The target is a BrnT family toxin from Verrucomicrobiota.

Target sequence: MEFDWINSPAGLGDLTPREVEETFEDPFSIRLLPELDDSSDARYFILGRAVSGKLLFTVFWTDGKRYRIIQSRVMTEAEAGFYERKNAELNN

Starting nanobody, numbered sequentially along the chain: QVQLVESGGGLVQAGDSLRLSCAASGRTFGIQSMAWFRQAPGKEREFVAAIRWIGGSTYYADSVRGRFTISKDNAKNTVNLRMNSLKSEDTAIYYCAALVPRISESTGEPTDTEYWGQGTQVTVSS

Folding the sequences together gives this model.
């Protein structure tokens, strides 16, 4: 997995690139697609937990080998709830 | 779109082994987990086994634990179900399923989407 940090990551706010990369190594991370299948929309989403415990929502592009981070932020309550529910379902 | 194709079903005798495969194609990057379900005639469809795509954790119904093994092949986007010590009560149509979460356009919130294969028949005779 190789990250492409083109131009200072203005879409991260106070987050660091390392924190974002850590969420991709989260064994409980959840990848999401856009609802509509639009060939011009190459974006993906991930819900993941950084080592610090921060729960992040990240927008990115990938060709399967390289990853370009577009935006990352702390999860909303709805996103965190989805993350926790999906992981709890599998543990039961 | 994600497409699932099962293979490997057939007629076997009790005590035999069988391996089912499920090949996923299309937008497979979004697959969260894959699972096998089965449905015997006159019965409700029941969970058999599941595997998380990331991390590889596996889960089994009590009725198959110790006899069935689910595994995945990342390079081929396939999930396999190795079924050992088959019994007549394992007779069913086996369905492959994939869970693919999406961001809803109307709410902006995460939602689940399920994809199902067409099923493969497994028949265990005495």
């Amino acid at each position: 997995m190789e990250f492409d940090w083109i131009n200072s990551p203005a879409g991260l706010g106070d987050l660091t690139p390392r924190e974002v990369e850590e969420t991709f190594e989260d064994p409980f991370s959840i990848r999401l697609l856009p609802e509509l299948d639009d060939s011009s929309d190459a974006r993906y989403f991930i819900l993941g937990r950084a080592v610090s415990g921060k729960l992040l929502f990240t927008v990115f592009w990938t060709d399967g080998k390289r990853y370009r981070i577009i935006q990352s932020r702390v999860m909303t309550e709805a996103e965190a709830g989805f993350y926790e529910r999906k992981n709890a379902e599998l543990n039961n | 779109q994600v497409q699932l194709v099962e293979s490997g079903g057939g007629l076997v005798q009790a005590g035999d082994s069988l391996r089912l495969s499920c090949a996923a194609s299309g937008r497979t990057f979004g697959i969260q987990s894959m699972a096998w379900f089965r449905q015997a005639p006159g019965k409700e469809r029941e969970f058999v086994a599941a595997i998380r795509w990331i991390g590889g954790s596996t889960y089994y119904a009590d009725s198959v634990r110790g006899r069935f093994t689910i595994s995945k092949d990342n390079a081929k986007n396939t999930v396999n179900l190795r079924m050992n010590s088959l019994k007549s009560e394992d007779t069913a149509i086996y369905y492959c399923a994939a869970l693919v979460p999406r961001i809803s356009e109307s709410t902006g919130e995460p939602t689940d989407t399920e994809y199902w294969g067409q099923g493969t028949q497994v028949t265990v005779s005495s």

All the structures and outcomes here come from computational predictions of the binding interface, and none has been measured.

Would S106D/P110G make the binder better?

Prediction: probably not; it looks worse. In the binder's CDR3 loop, Pro110 rests against the target's Leu32, Glu79 and Phe82, while glycine only grazes Phe82. Ser106 was brushing the target's Glu35, and aspartate finds no steady partner. Losing proline's packing and stiffness is a plausible cost, though the paired mutations can't be judged separately. The starting design remains the current lead.

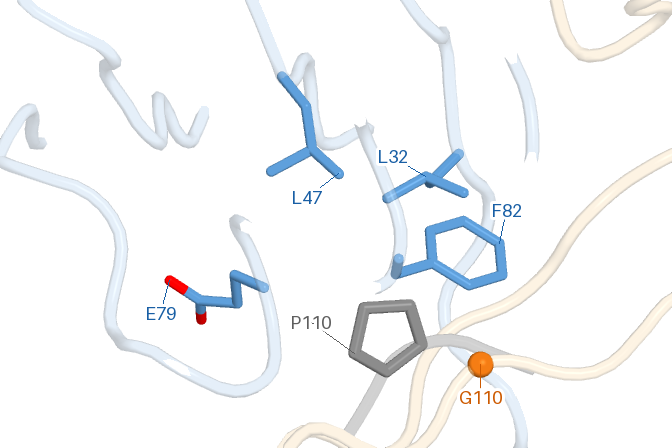
P110G near the target's Leu32, Glu79 and Phe82, with the old side chain gray, the new one orange and target residues blue. Only one of the repeated predictions is pictured each time, with dashes for its possible hydrogen bonds; only those that persist from model to model count as bonds in the text.

Is the E105Y/P110K variant an improvement over the current lead?

Prediction: no, it's a step backward. The binder's Glu105 lies against the target's Glu35 and Leu36, with a backbone hydrogen bond to Glu35. Tyrosine trades these for contacts with the target's Pro34 and Phe45. Lysine at 110 keeps only Phe82 of proline's partners, and the binder's Pro101 slips away from the target's Ile30 and Phe82. Either mutation could be responsible, and neither is kept.

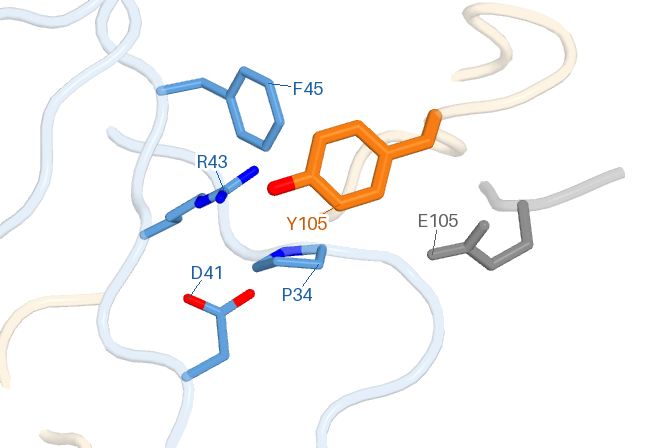
E105Y near the target's Pro34 and Phe45, with the old binder laid onto the new pose.

If we swap in R27S/S104I, does the binder hold onto the target any differently?

Prediction: not really; same as before. In CDR1, Arg27 touches the target's Leu33 and forms a salt bridge with Asp37. Serine replaces that with a hydrogen bond to Asp37, so the charge pair seems dispensable in this variant. In CDR3, isoleucine at 104 skims the target's Glu35 just as serine did. The lead stands.

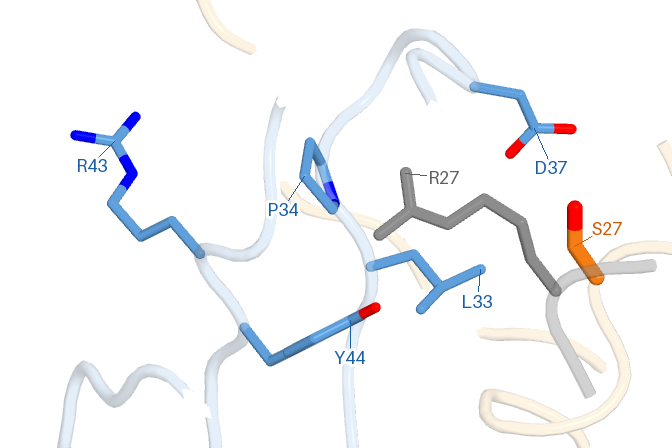
R27S beside the target's Leu33 and Asp37.

Would D112N make the binder better?

Prediction: probably not; it looks worse. Asparagine at this CDR3 position still lies against the target's Phe82 and Lys86, but it has no charge and loses aspartate's salt bridge to Lys86. Elsewhere, the binder's Arg102 and Glu105 each lose a hydrogen bond to the target's Glu35. The cost may come from leaving Lys86 without a polar partner here, or from that wider shift. Asp112 stays.

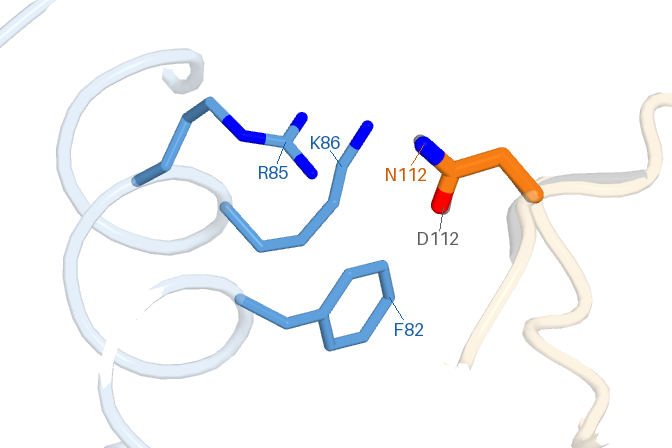
D112N beside the target's Phe82 and Lys86.

Is the T111Y/D112S variant an improvement over the current lead?

Prediction: yes, an improvement. The binder's Thr111 hardly reaches the target's Phe82, whereas the longer tyrosine lies against the target's Glu35 and hydrogen bonds to it. Ser112 gives up the salt bridge but still engages Lys86 through a hydrogen bond. The new tyrosine contact is an appealing explanation, although this variant alone can't divide the credit. Both mutations enter the current lead.

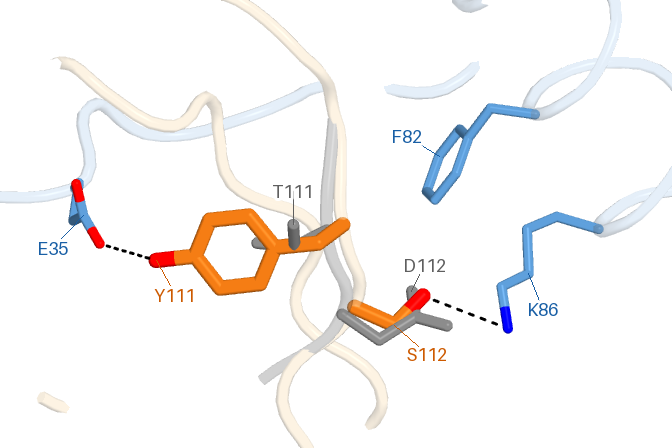
T111Y and D112S with the target's Glu35, Phe82 and Lys86.

If we swap in P101L, does the binder hold onto the target any differently?

Prediction: yes, it loses hold, and by a lot. Pro101 in CDR3 nestles among the target's Ile30, Leu32 and Phe82, and its backbone hydrogen bonds to that of Leu33. Leucine keeps the bond but exchanges Ile30 for Lys86, and the binder's Tyr111 loses its hydrogen bond to Glu35. Since both residues are hydrophobic, the site probably depends on proline's compact shape and restrained backbone. Proline stays.

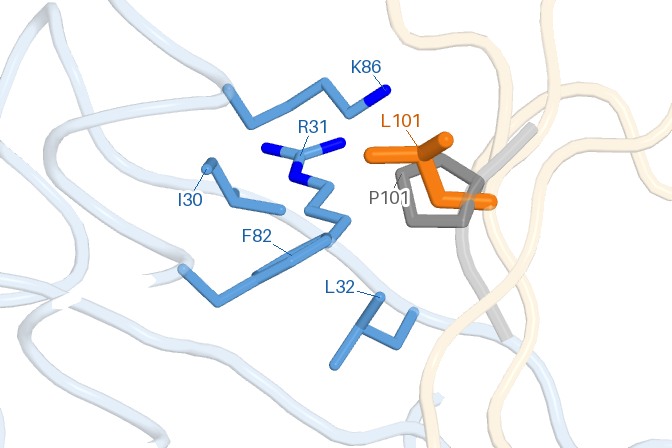
P101L among the target's Ile30, Leu32, Phe82 and Lys86.

Would I103V/Y111S make the binder better?

Prediction: probably not; it looks worse. At CDR3 position 103, valine preserves the backbone hydrogen bonds to the target's Leu33 and Glu35, and its side chain meets Leu32 and Phe45 where isoleucine met Phe45 and Phe57. Serine at 111 loses Glu35 altogether and only brushes Phe82. That looks like the larger loss, but valine may contribute too. The lead is unchanged.

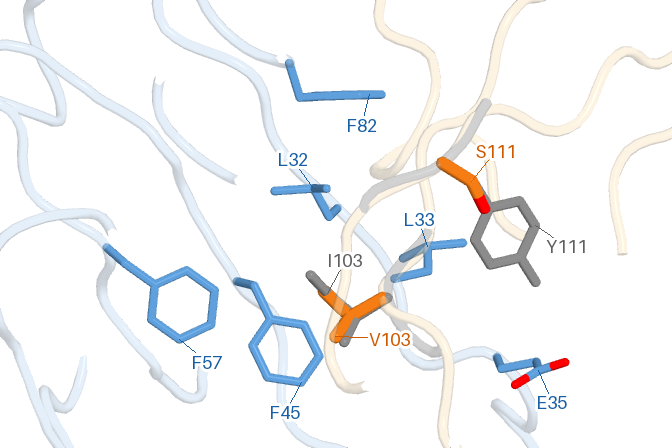
I103V and Y111S with the target's Leu32, Glu35, Phe45, Phe57 and Phe82.

Is the R52N variant an improvement over the current lead?

Prediction: no, it's on par. Arg52 in CDR2 leans on the target's Phe28 and Leu90 and hydrogen bonds to Asn87. The shorter asparagine keeps only Leu90. A new backbone hydrogen bond between the binder's Gly55 and the target's Pro27 may make up the difference. Arg52 is retained, though its long reach appears optional.

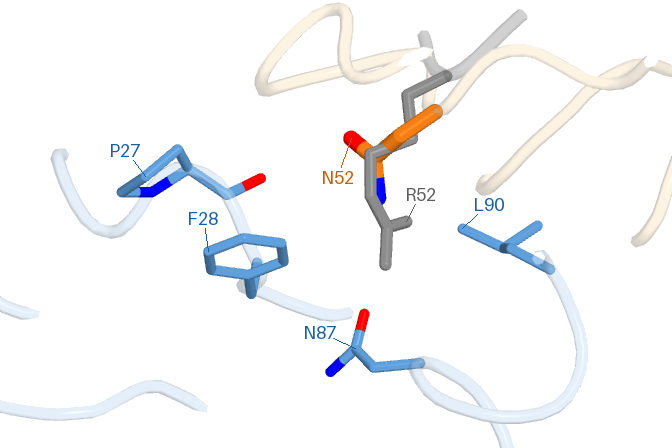
R52N with the target's Phe28, Asn87 and Leu90.

If we swap in Y111N, does the binder hold onto the target any differently?

Prediction: yes, it loses a great deal of hold. Asparagine makes neither the packing contact nor the hydrogen bond that tyrosine made with the target's Glu35, and it scarcely touches Phe82. The neighboring binder residue, Ser112, also loses its bond to Lys86. This single mutation isolates position 111 and suggests that a small polar group can't replace the large ring. Tyr111 stays.

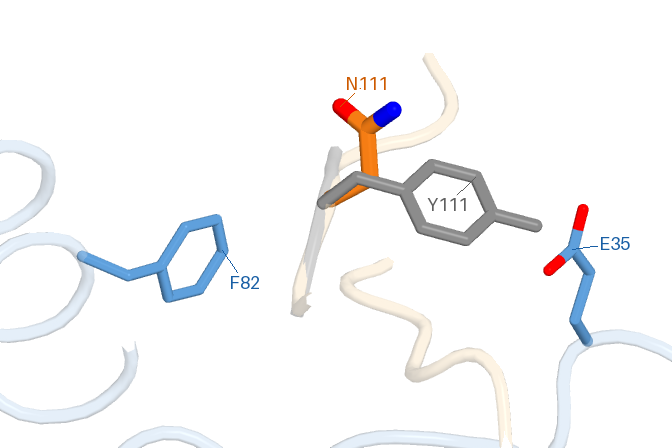
Y111N with the target's Glu35 and Phe82.

Would I54V/S112D make the binder better?

Prediction: probably not; it looks unchanged. Trimming CDR2's Ile54 to valine keeps the target's Pro27 in reach but loses Arg31. Aspartate at 112 restores the salt bridge to Lys86 and the contact with Phe82, while putting its negative charge near the target's Glu89. These effects may cancel, or each may be small. The lead keeps Ile54 and Ser112.

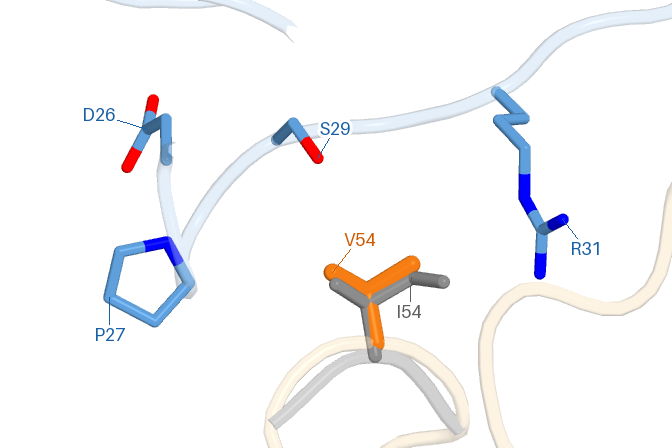
I54V beside the target's Pro27 and Arg31.

Is the Q32L variant an improvement over the current lead?

Prediction: yes, an improvement. Gln32 in CDR1 touches the target's Ile30. Leucine holds that contact and adds the target's Leu90, with no other contacts changing. A nonpolar side chain probably suits the space between these hydrophobic residues better than an amide, which prefers water or a hydrogen bond partner. Q32L joins T111Y/D112S in the current lead.

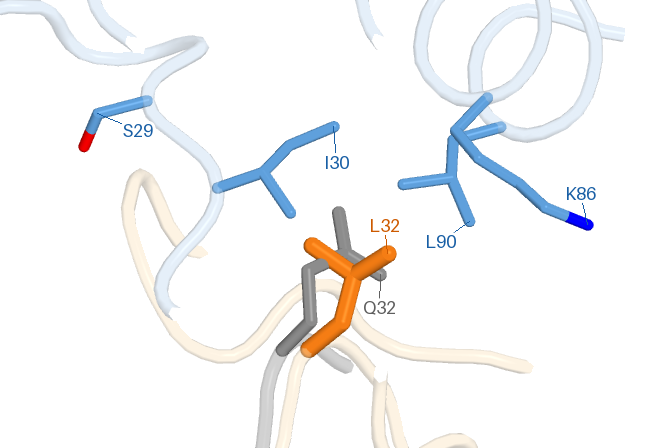
Q32L with the target's Ile30 and Leu90.

If we swap in S104N, does the binder hold onto the target any differently?

Prediction: not really; same as before. Asparagine turns serine's glancing touch on the target's Glu35 into packing and a hydrogen bond. Next door, however, the binder's Glu105 gives up its backbone bond to Glu35 and its contact with Leu36, turning to the target's Arg43 and Phe45. The loop seems to exchange one set of contacts for another without a net gain, so Ser104 stays.

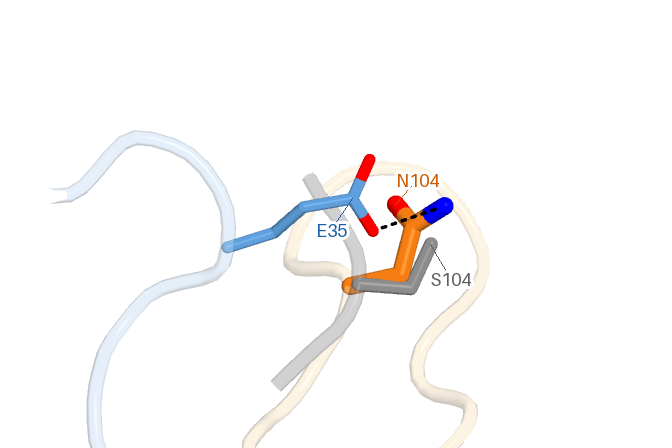
S104N beside the target's Glu35.

Would R102K make the binder better?

Prediction: probably not; it looks unchanged. Arg102 in CDR3 lies along the target's Leu33 and Glu35 and hydrogen bonds to the backbone of Pro34. Lysine keeps the packing and the positive charge but drops the bond, which apparently contributes little. The mutation is left out.

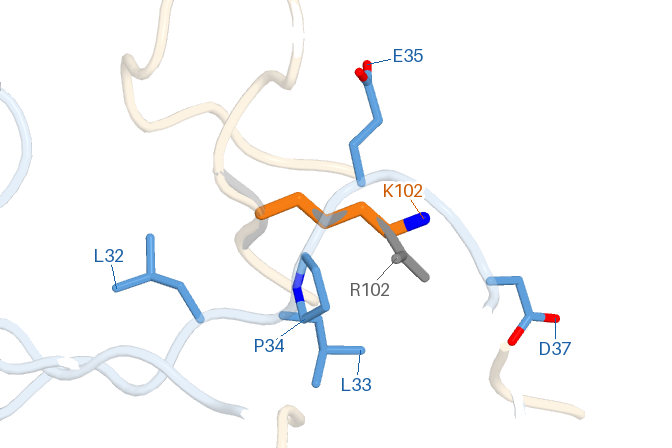
R102K with the target's Leu33, Pro34 and Glu35.

Is the V100A/S112P variant an improvement over the current lead?

Prediction: no, it's a big step backward. Alanine at CDR3 position 100 loses most of valine's contact with the target's Leu33. Proline at 112 touches Lys86 but can't hydrogen bond to it as serine did, and its ring may constrain the loop awkwardly. The binder's Pro101 also loses the target's Ile30. The blame can't be assigned to one mutation, and both are discarded.

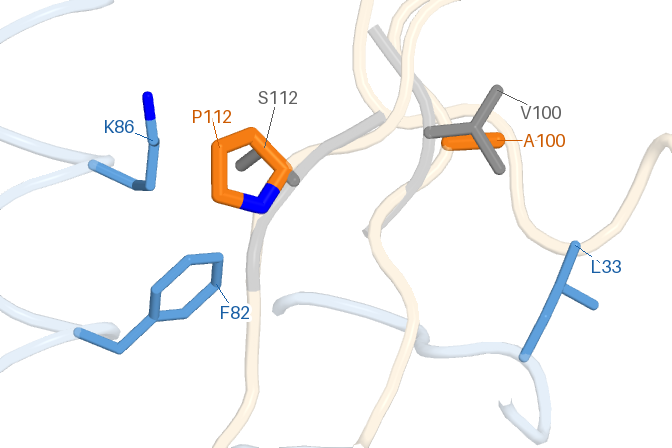
V100A and S112P with the target's Leu33, Phe82 and Lys86.

If we swap in I31L, does the binder hold onto the target any differently?

Prediction: not really; same as before. Neither isoleucine nor leucine at this CDR1 position makes a lasting contact with the target. The binder's Arg27 loses its touch on the target's Leu33, at no evident cost. Such a mild swap away from the contact surface is easily tolerated, it seems, and the lead keeps Ile31.

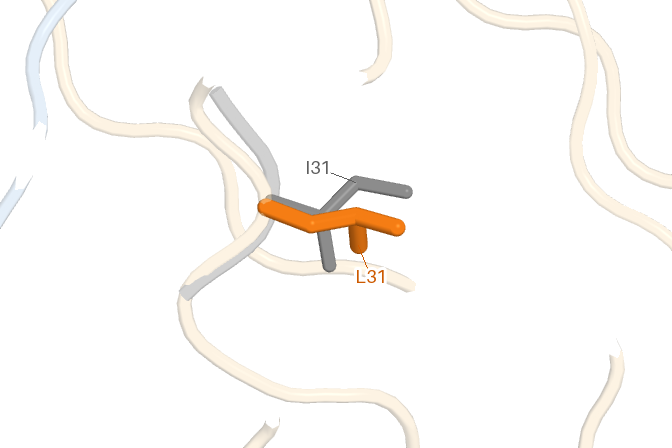
I31L, with no target residue close enough to be drawn.

Would Y111F make the binder better?

Prediction: probably not; it looks unchanged. Phenylalanine lacks tyrosine's hydroxyl, so the hydrogen bond to the target's Glu35 disappears while the ring still rests against it. The binder's Ser104 picks up a bond to Glu35, which may compensate. Set beside the results for asparagine and serine, this points to the ring as the important feature. Tyr111 is retained.

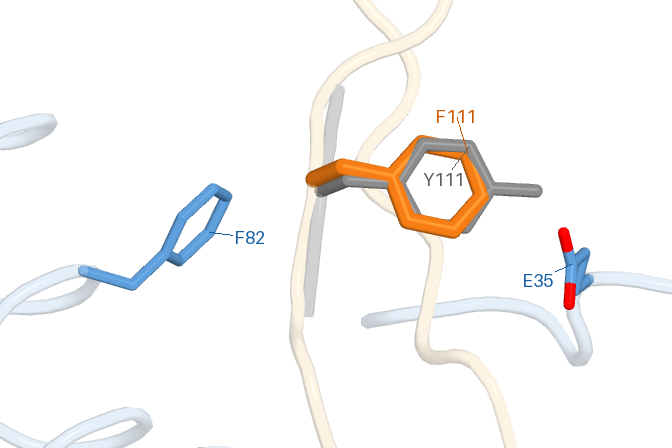
Y111F with the target's Glu35 and Phe82.

Is the R102V variant an improvement over the current lead?

Prediction: no, it's on par. Valine gives up both the positive charge and the hydrogen bond to the target's Pro34, yet still contacts Leu33 and Glu35. Together with lysine, it suggests that covering these residues matters more than offering a charge to this acidic stretch. The lead is unchanged.

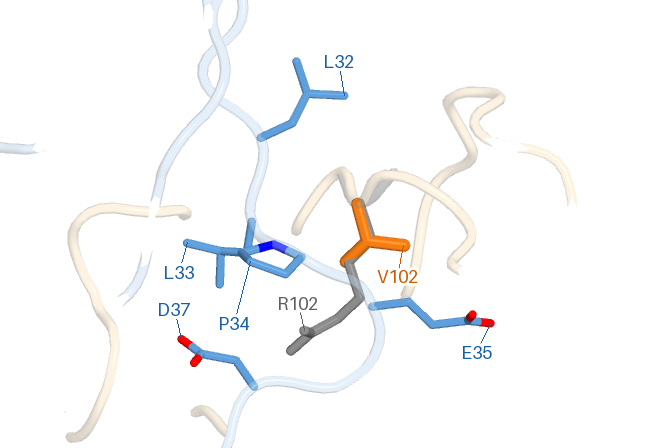
R102V with the target's Leu33, Pro34 and Glu35.

If we swap in R102Y, does the binder hold onto the target any differently?

Prediction: yes, it holds on better. Tyrosine touches the target's Leu33 and Glu35, just as lysine and valine did, so its own partners don't explain the gain. Its broad ring may fit better or help position CDR1: the binder's Arg27 now hydrogen bonds to the backbone of Pro34 and Glu35, and Phe29 reaches Leu33, although Val100 loses it. R102Y is carried forward.

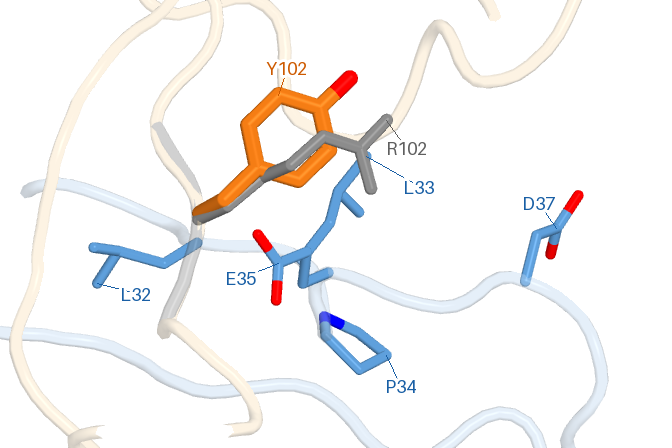
R102Y with the target's Leu33, Pro34 and Glu35.

The best design overall is Q32L/R102Y/T111Y/D112S. It is predicted to be far better than the starting nanobody, with a confidently modelled interface.

Final sequence: QVQLVESGGGLVQAGDSLRLSCAASGRTFGILSMAWFRQAPGKEREFVAAIRWIGGSTYYADSVRGRFTISKDNAKNTVNLRMNSLKSEDTAIYYCAALVPYISESTGEPYSTEYWGQGTQVTVSS

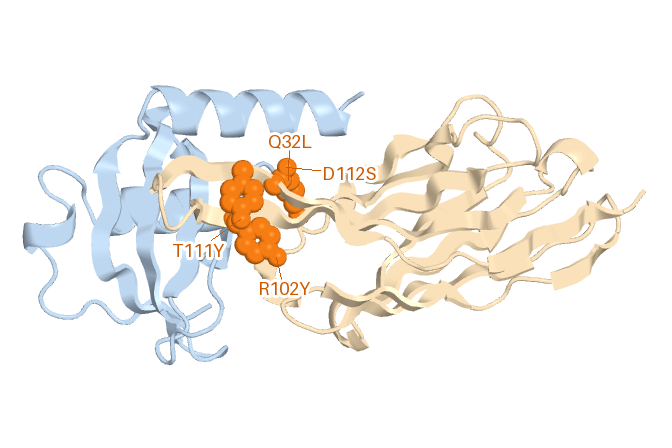
The final complex, with the target pale blue, the binder pale orange and side chains that differ from the start as orange spheres.

For this target, the predictions favor a CDR3 that runs along residues 32 to 35, with binder positions 101 and 103 making backbone hydrogen bonds to Leu33 and Glu35. They favor compact proline at 101 against the target's Ile30, Leu32 and Phe82, and aromatic rings on Glu35: tyrosine at 102, and tyrosine or phenylalanine at 111. At 112, serine or aspartate provides a polar partner for the target's Lys86.

In CDR1, leucine is preferred to glutamine at 32, where it spans the target's Ile30 and Leu90. The binder's Phe29 and Tyr59 also contribute contacts, but were never varied. Positions 27, 31, 52, 54 and 104 appear more forgiving, at least for the substitutions tried.

The clearest things to avoid are leucine at 101, a small polar residue at 111 and, as tested in the starting design, asparagine at 112. Replacing Val100, Ile103, Glu105 or Pro110, or putting proline at 112, also calls for caution, though those mutations fared poorly only in pairs. Overall, the predictions reward well-fitted rings and hydrophobic packing more consistently than added hydrogen bonds or charge pairs.